Minibinder swaps against prefoldin subunit 2

Target, prefoldin subunit 2 from Saprolegniaceae: MAEAQLNEQQVIATYKGMRNEVRQLAEKHAELELELHEHQRVADTLKGYDGSRRAFRMVGGVLVERTVAEVLPAVASNAEGIQKLIVQVADLLKQKEAAANAWQAQYNIRSQ

Starting binder, 85 residues: SSSSAKADVLELIRFFKSLAERRAKIPKNRKKYEAAREGFEKLEKALDGVDPDDEAAIEKIFKALEKVAPVFGDNVVVILDHDRQ

In silico complex, binder last:
């Protein structure tokens, strides 16, 4: 029985790489969820203001003056984009978790 | 009363300073947001001494504000007081 250090080390190193990728995707997913909630909170706040109310919005490193009526649709559109990205990252996270779990099971790797 | 541009810029600086203070409470990004807060504090102090009719000085401070504010990303919204009298 070769508990050959090379093969076992390579299997464990690959697993750690998979776990690191899963961790990074989970962090990205959590960041996107927070960003979505912030956009939703801003949109909810803007709904309480008259549409003619003056506002500044950061666009590409420039502060531009707008009205609430102009900003609200833009914030809502950005929130939709973030939601779509959350779905994509969540799907990828599931795929990478499944791949890591399959690798662990295939090589009988014990949890660290 | 004719100081709407200075008042707008002051309101923006105070909003961003407050935002940086709130985000600095989260340890992960504390250093970044503490540095931003200090930048906004300096701009607030610089604006305090500016004549409301000195459009060039106000614009210079506004441009400096734009250099610091990107730390918050592109989707920050600041709502101003409406209809100054």
């Amino acid at each position: 029985m070769a508990e050959a250090q090379l093969n076992e080390q390579q299997v464990i190193a690959t697993y750690k790489g998979m776990r690191n990728e899963v961790r990074q995707l989970a962090e990205k997913h959590a960041e996107l969820e927070l960003e979505l909630h912030e956009h939703q909170r801003v949109a909810d706040t803007l709904k309480g203001y008259d549409g003619s109310r003056r506002a500044f919005r950061m666009v590409g490193g420039v502060l531009v003056e707008r009205t609430v009526a102009e900003v609200l649709p833009a914030v809502a559109s950005n929130a939709e984009g973030i939601q779509k990205l959350i779905v994509q990252v969540a799907d990828l996270l599931k795929q990478k978790e499944a791949a890591a779990n399959a690798w662990q099971a295939q090589y009988n790797i014990r949890s660290q | 009363s004719s100081s709407s541009a200075k008042a707008d810029v002051l309101e923006l600086i105070r909003f961003f300073k407050s935002l940086a203070e709130r985000r600095a409470k989260i340890p992960k990004n504390r250093k970044k947001y503490e540095a931003a807060r200090e930048g906004f504090e300096k701009l607030e102090k610089a604006l305090d001494g500016v004549d409301p009719d000195d459009e060039a000085a106000i614009e210079k401070i506004f441009k400096a504000l734009e250099k610091v504010a990107p730390v918050f990303g592109d989707n920050v919204v600041v709502i101003l007081d409406h209809d100054r009298q």

The site combines the target's strands, R54 to V59 and V62 to L63, with neighbouring helices. Binder V76, V78 and L80 pair backbone to backbone with target M58, F56 and R54. Between them, binder V77 rests on target V42 and V71, and binder I79 on target L46, Y49 and R53. The binder's helices cover target F56 and L63, while its D8 and R23 form salt bridges to target R54 and E38, respectively. All structures and binding changes here are computed predictions, not observations.

Each mutant is made from the baseline, the best design so far.

1. D8E may render the binder less potent at binding the target than the starting baseline. The longer acid keeps the salt bridge to target R54, but binder L80 loses its backbone pairing and packing with that arginine, and binder F62 leaves target F56. The extra methylene perhaps holds R54 in a position that suits the strand less well. D8 stays.

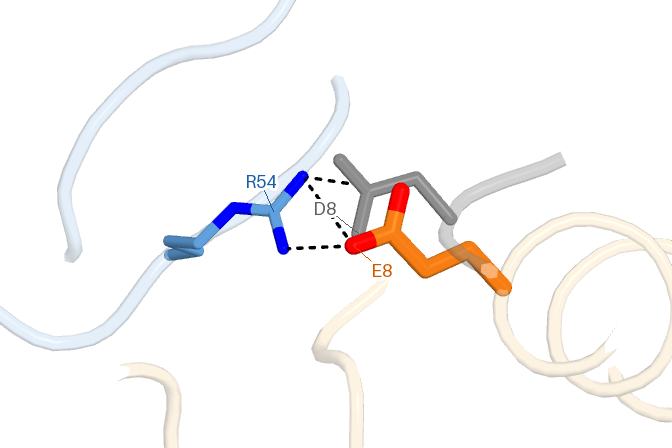
D8E beside target R54, with the old side chain gray, the new one orange and the target blue. These views use one predicted model apiece and draw its polar contacts as dashes; the text goes by what most predictions agree on, which may be fewer bonds.

2. With L12I and N75G, predicted binding comes out about equal to the baseline. Binder I12 sits on target F56 as leucine does. At binder position 75, glycine gives up hydrogen bonds to target H39 and N78 and pairs with the backbone of target M58, possibly an even trade. Neither swap is kept here.

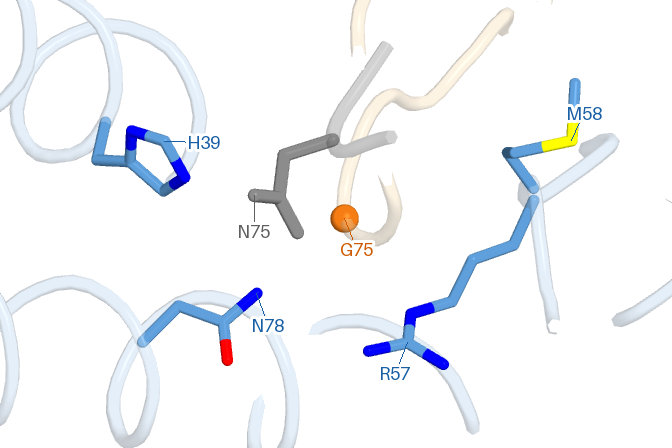
N75G with target H39, R57, M58 and N78.

3. The modelled affinity conferred by I79A and H82R exceeds that of the baseline. Alanine still reaches target L46 and Y49 but no longer R53, which binder residue 82 only grazes before and after. Binder V77 gains contact with target R57 and V75. Less bulk at 79 may let the strand settle closer, though the swaps are not tested apart. Both carry forward.

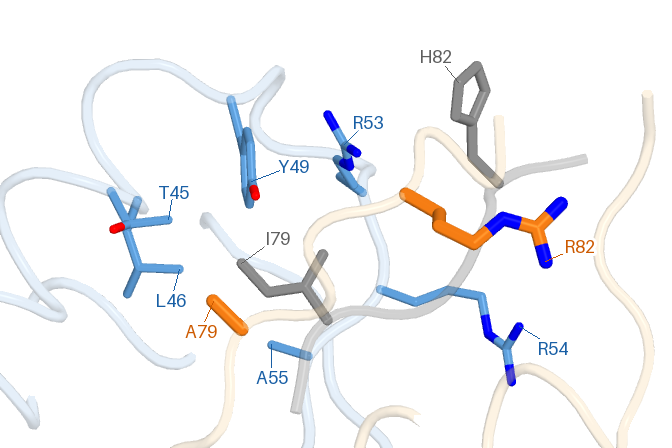
I79A and H82R with target T45, L46, Y49, R53, R54 and A55.

4. E66Q and V77F are predicted to make the binder more potent than the baseline. Binder Q66 keeps the hydrogen bond to the backbone of target L63 but slips off V62. Binder F77 gives up target V42, retains R57, V71 and V75, and adds H39, A74 and N78. The ring plausibly fills space between the target's helices that valine cannot, although removing the charge at 66 may also count. Both enter the baseline.

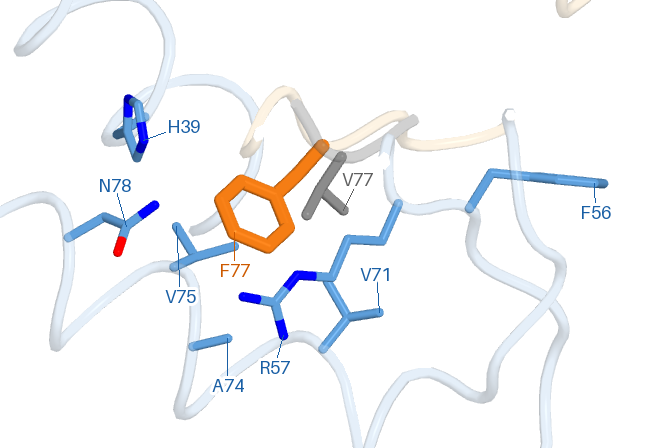
V77F among target H39, F56, R57, V71, A74, V75 and N78.

5. With R22E, P27I, D74N and N75R, computed binding comes out weaker than for the baseline. Some changes look attractive: binder I27 finds target E31 and L34, and binder R75 forms a salt bridge to target E35. However, R75 lacks the earlier backbone pairing with target M58, binder N74 lets go of target V59 and G60, and binder E22 leaves target R41. Losses along the strand may outweigh the new contacts. The set is dropped.

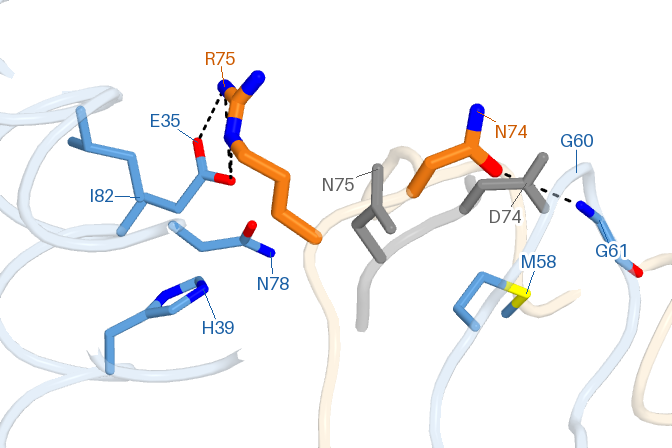
N75R and D74N with target E35, H39, M58, G60, G61, N78 and I82.

6. The predicted affinity with F15R, L19V, R22Y and K28Y trails the baseline's by a wide margin. Binder Y22 lies against target L34, E38 and R41 and hydrogen bonds to H37. Meanwhile F15R removes packing on target V42, L19V largely withdraws from target E38, and K28Y trades a salt bridge with target E31 for contact with E27. Stripping nonpolar cover from this target helix is a likely cost, though no swap is isolated. None is kept.

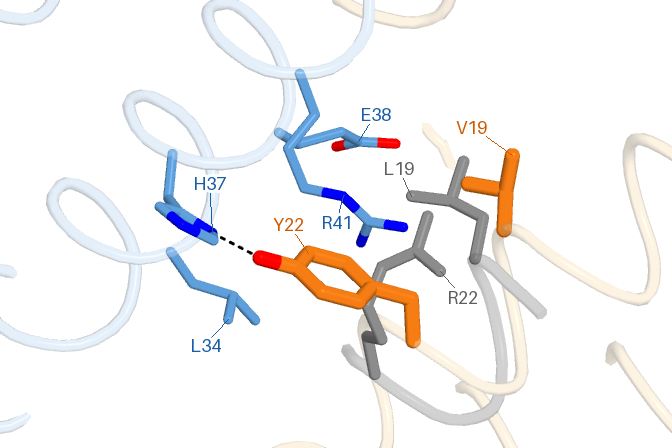
R22Y and L19V with target L34, H37, E38 and R41.

7. A79P is expected to render the binder more potent than the baseline. Proline keeps alanine's current contacts with target T45 and L46 and adds V42. Binder L80 regains a backbone hydrogen bond to target R53 and packing on R54, and binder F62 returns to target F56. The compact ring probably adds nonpolar surface while restraining the backbone, and its missing amide hydrogen seems affordable because the pairing runs through neighbouring residues. P79 carries forward.

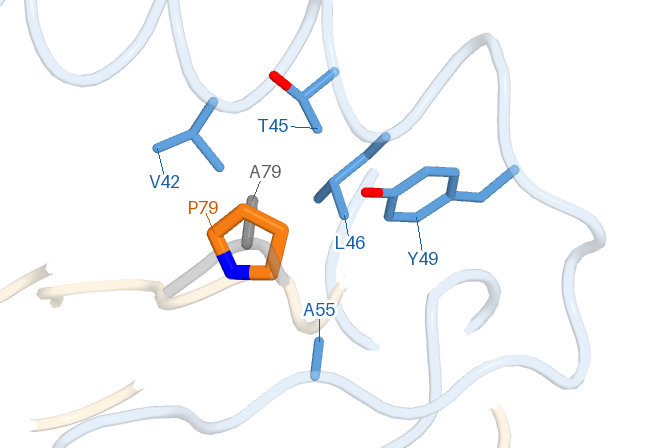
A79P with target V42, T45, L46, Y49 and A55.

8. With I26L, modelled binding comes out level with the baseline. Leucine keeps target A30 and E31 and also reaches L34, while binder N29 loses its hydrogen bond to target E31. These small changes may cancel, and I26 stays.

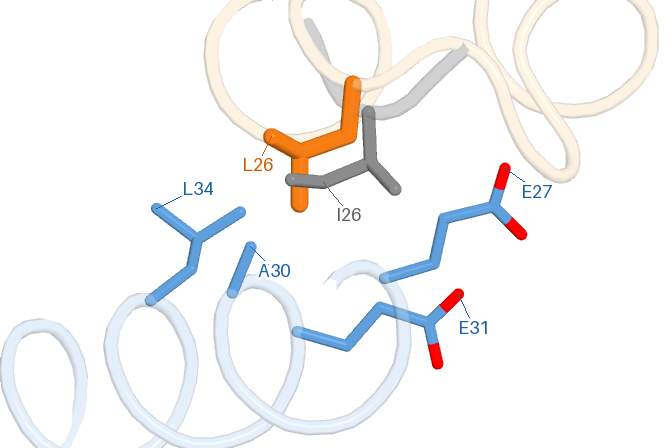
I26L with target E27, A30, E31 and L34.

9. The computed affinity conferred by K28S roughly equals that of the baseline. Lysine's packing and its salt bridge to target E31 give way to a serine hydrogen bond with target E27. The bridge appears replaceable, as charge pairs competing with water often are. The baseline is unchanged.

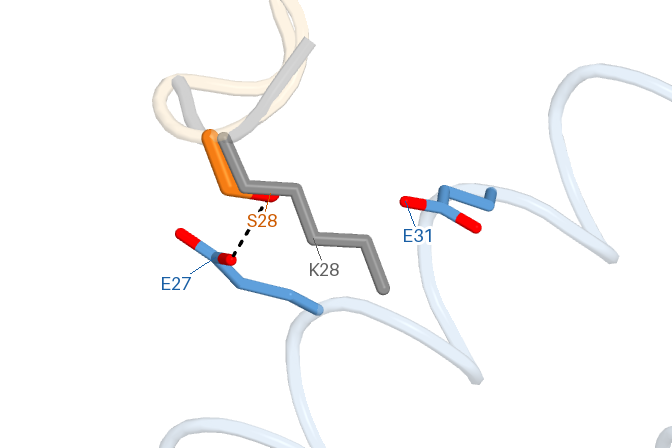
K28S with target E27 and E31.

10. D8W and L80W are predicted to leave the binder less potent than the baseline. Binder W8 lands on target F56 at the price of the salt bridge to R54, and binder L12 and F62 both lose F56. Binder W80 only brushes the target, without leucine's packing or its backbone hydrogen bond to target R53. The indoles may be too bulky to share this corner. Both are discarded.

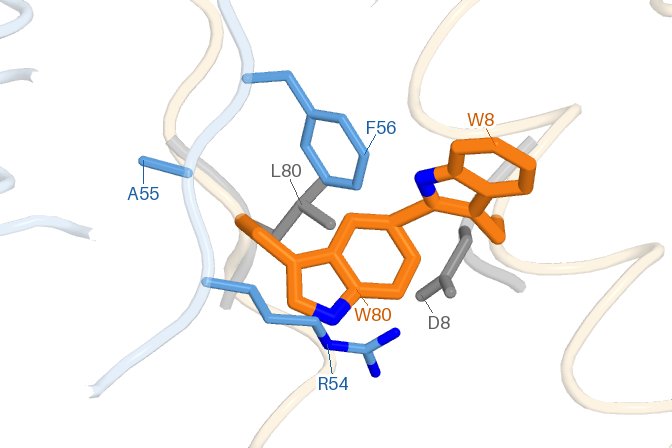
L80W and D8W with target R54, A55 and F56.

11. With R22Q, predicted binding comes out much the same as for the baseline. Glutamine removes a positive charge next to target R41, but also the packing there, and merely skims target L34. Binder L80 loses its backbone hydrogen bond to target R53. Any relief from repulsion seems small or offset, and R22 stays.

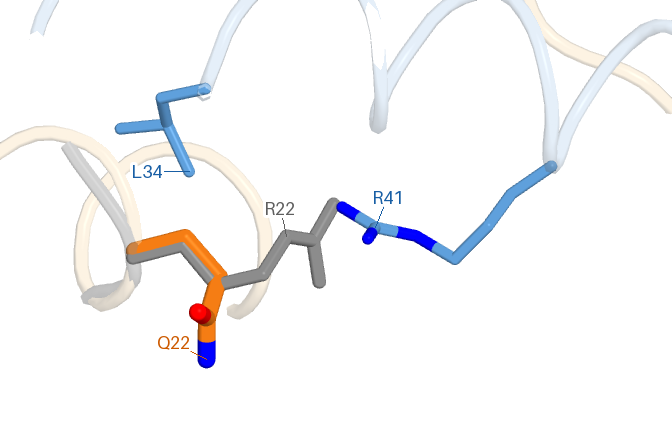
R22Q with target L34 and R41.

12. The modelled affinity with D8Q, R22D, D74Y and R84E falls far below that of the baseline. Binder D22 turns the like-charge encounter with target R41 into a salt bridge. Yet D8Q removes the bridge to target R54, R84E ends packing on that same residue, and D74Y forfeits hydrogen bonds to the backbone of target G60 and G61. Binder Q66 also loses its bond to target L63. Loosening both ends of the binder strand may explain the drop. Nothing carries forward.

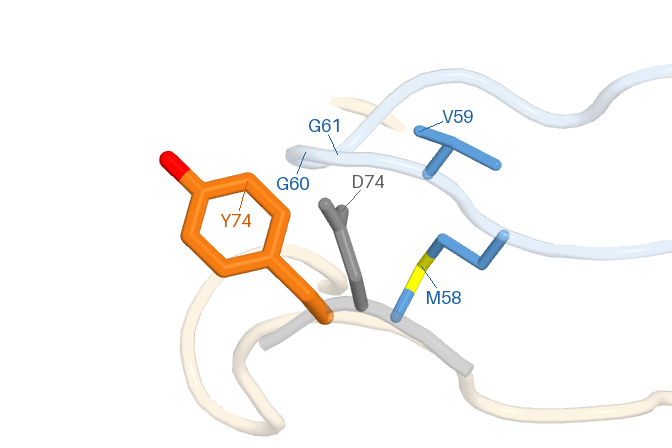
D74Y with target M58, V59, G60 and G61.

13. R22K, I26V, D74S and F77M are expected to make the binder far less potent than the baseline. Binder K22 remains a like charge near target R41, binder V26 loses target A30, and binder S74 lacks the hydrogen bonds to target G60 and G61. Binder M77 holds part of the phenylalanine site but misses target H39 and N78. The loss probably sums several thinner contacts, and the set is rejected.

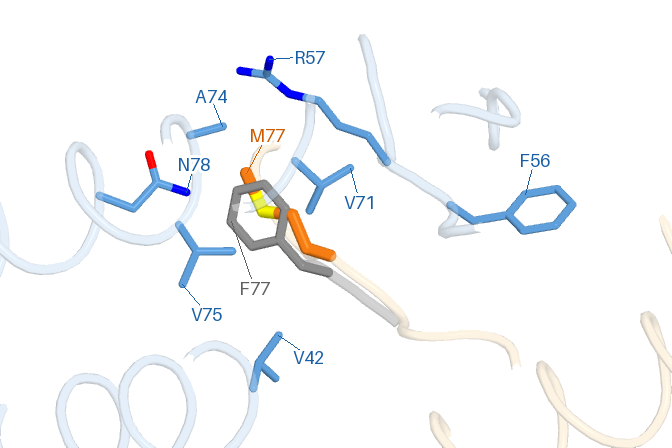
F77M with target V42, F56, R57, V71, A74, V75 and N78.

14. With N29T and D83E, computed binding comes out about even with the baseline. Binder T29 drops the hydrogen bond to target E31, while the longer E83 leans on target R53, which aspartate hardly reaches. The effects may be minor or compensating. Neither swap is retained.

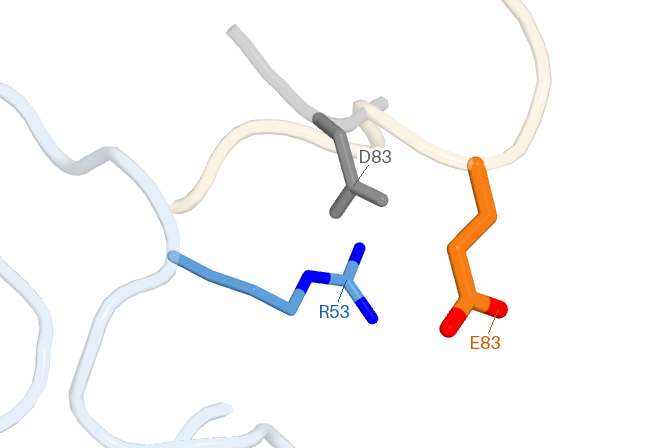
D83E beside target R53, with the old binder laid onto the new pose.

15. The predicted affinity conferred by F16Y, K28S, N75G and L80I exceeds that of the baseline. Binder Y16 stays on target L63, and binder S28 again bonds to target E27. Binder G75 exchanges a hydrogen bond with target N78 for one from its own backbone to target H39. Binder I80 keeps packing on target R54 and F56 and pairs with the R54 backbone instead of bonding to R53. A beta-branched residue may favor this extended geometry. K28S alone and N75G alongside L12I are neutral in earlier mutants, which points toward L80I or F16Y without proving either. All four carry forward.

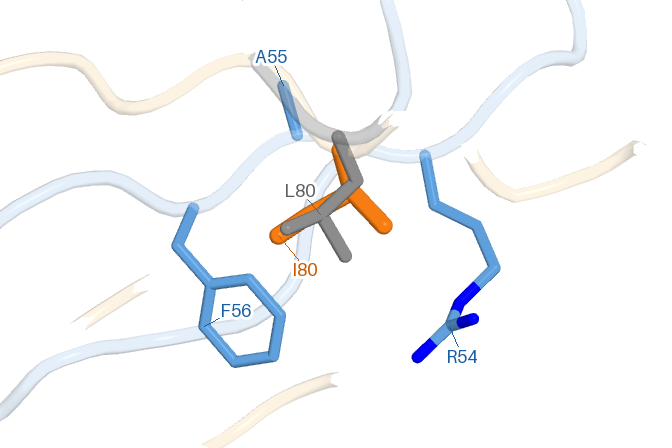
L80I with target R54, A55 and F56.

16. V78F is predicted to render the binder much less potent than the baseline. Valine's backbone pairing with target F56 disappears, and the ring rests on target A55. Binder L65, D74 and G75 also lose contacts with target L63, V59 and H39, respectively. A large side chain here apparently pushes the middle of the strand out of position. V78 stays.

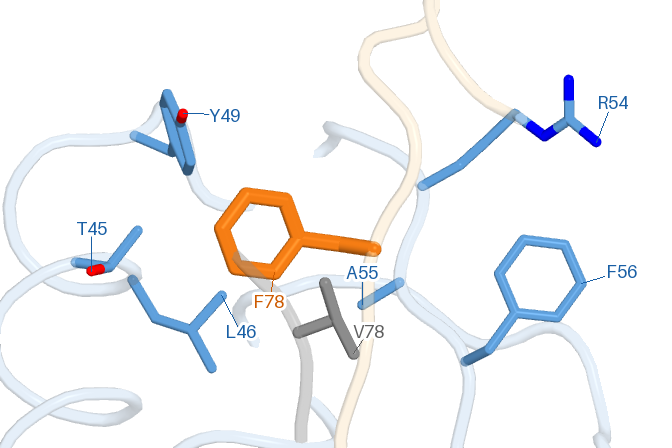
V78F with target T45, L46, Y49, R54, A55 and F56, the old binder overlaid on the new pose.

17. With R22E and Q66E, modelled binding comes out far weaker than for the baseline. Binder residue 22 has little contact either way. Binder E66 loses glutamine's hold on target V62 and L63, including the hydrogen bond to the backbone. A charge may be costly beside these nonpolar residues, but E66 makes that bond in the starting design, so the contacts do not fully explain so large a drop. Both are dropped.

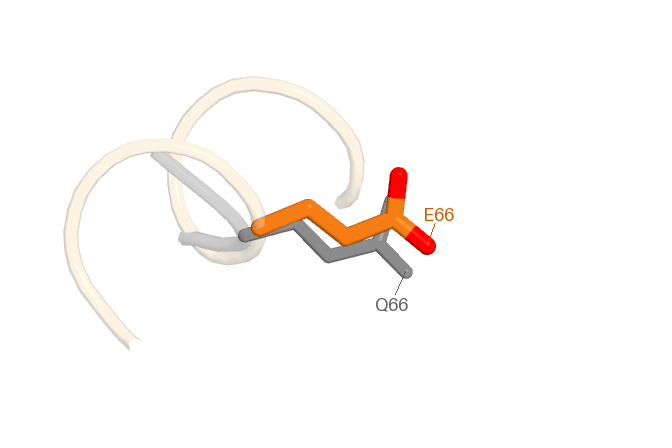
Q66E with the old binder laid onto the new pose and no target residue near enough to draw.

18. The computed affinity with I26V, Q66E, F77T and P79V trails far behind that of the baseline. Binder V26 loses target A30 and L34, while binder E66 keeps the hydrogen bond to target L63 but not the packing on it. Binder T77 bonds to target R57 and touches V42, yet gives up H39, A74 and N78. Binder V79 shifts from target V42 and T45 toward Y49. Poorer filling by the strand is a plausible cause, though the swaps cannot be separated. None is kept.

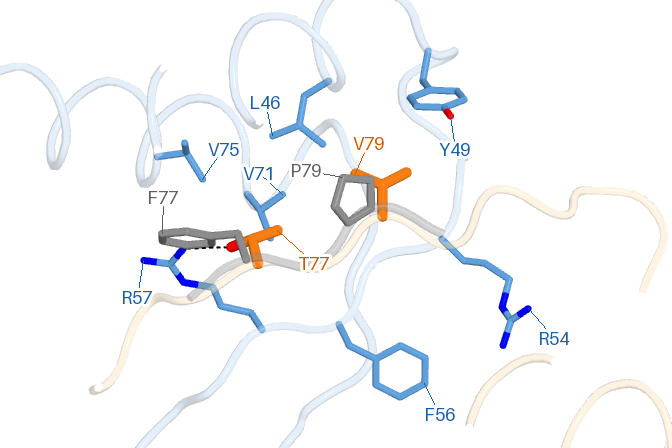
F77T and P79V with target L46, Y49, R54, F56, R57, V71 and V75.

The best design overall is mutant 15, with predicted binding far stronger than at the start. Relative to the starting binder it carries F16Y, K28S, E66Q, N75G, V77F, I79P, L80I and H82R.

Final binder: SSSSAKADVLELIRFYKSLAERRAKIPSNRKKYEAAREGFEKLEKALDGVDPDDEAAIEKIFKALQKVAPVFGDGVFVPIDRDRQ

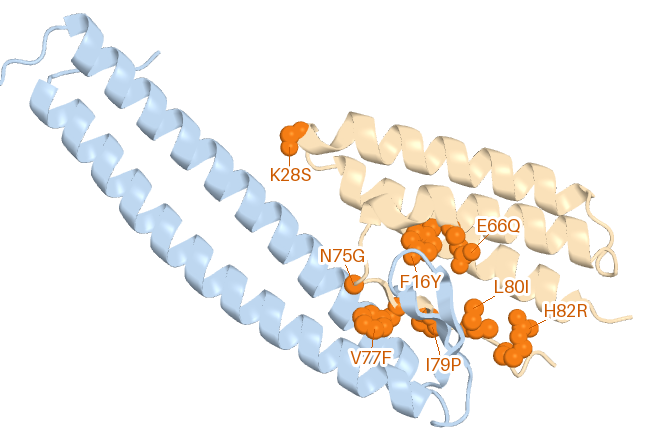
The whole final complex, target pale blue and binder pale orange, with side chains that differ from the start as orange spheres.

The predictions favor a binder that extends the target's sheet, with positions 76, 78 and 80 pairing to target M58, F56 and R54. Valine or isoleucine serves at these positions in the best design. Between them, the favored side chains are an aromatic ring at 77, spanning target H39, V71, V75 and N78, and a compact proline at 79 against target V42, T45 and L46.

Around that strand, the models favor aspartate at binder position 8 for target R54, aspartate at 74 for the target's G60 turn, and neutral glutamine at 66 for the backbone of target L63, although the evidence for the last two comes from combined swaps. Nonpolar or aromatic side chains at binder positions 12, 15, 16, 62 and 65 cover target V42, F56 and L63. Binder positions 22, 26 and 28 each tolerate a single swap with little predicted effect.

The predictions argue against bulk at binder position 78, tryptophans at 8 and 80 together, a longer acid at 8, and new peripheral salt bridges that come with the loss of hydrogen bonds to the target's backbone.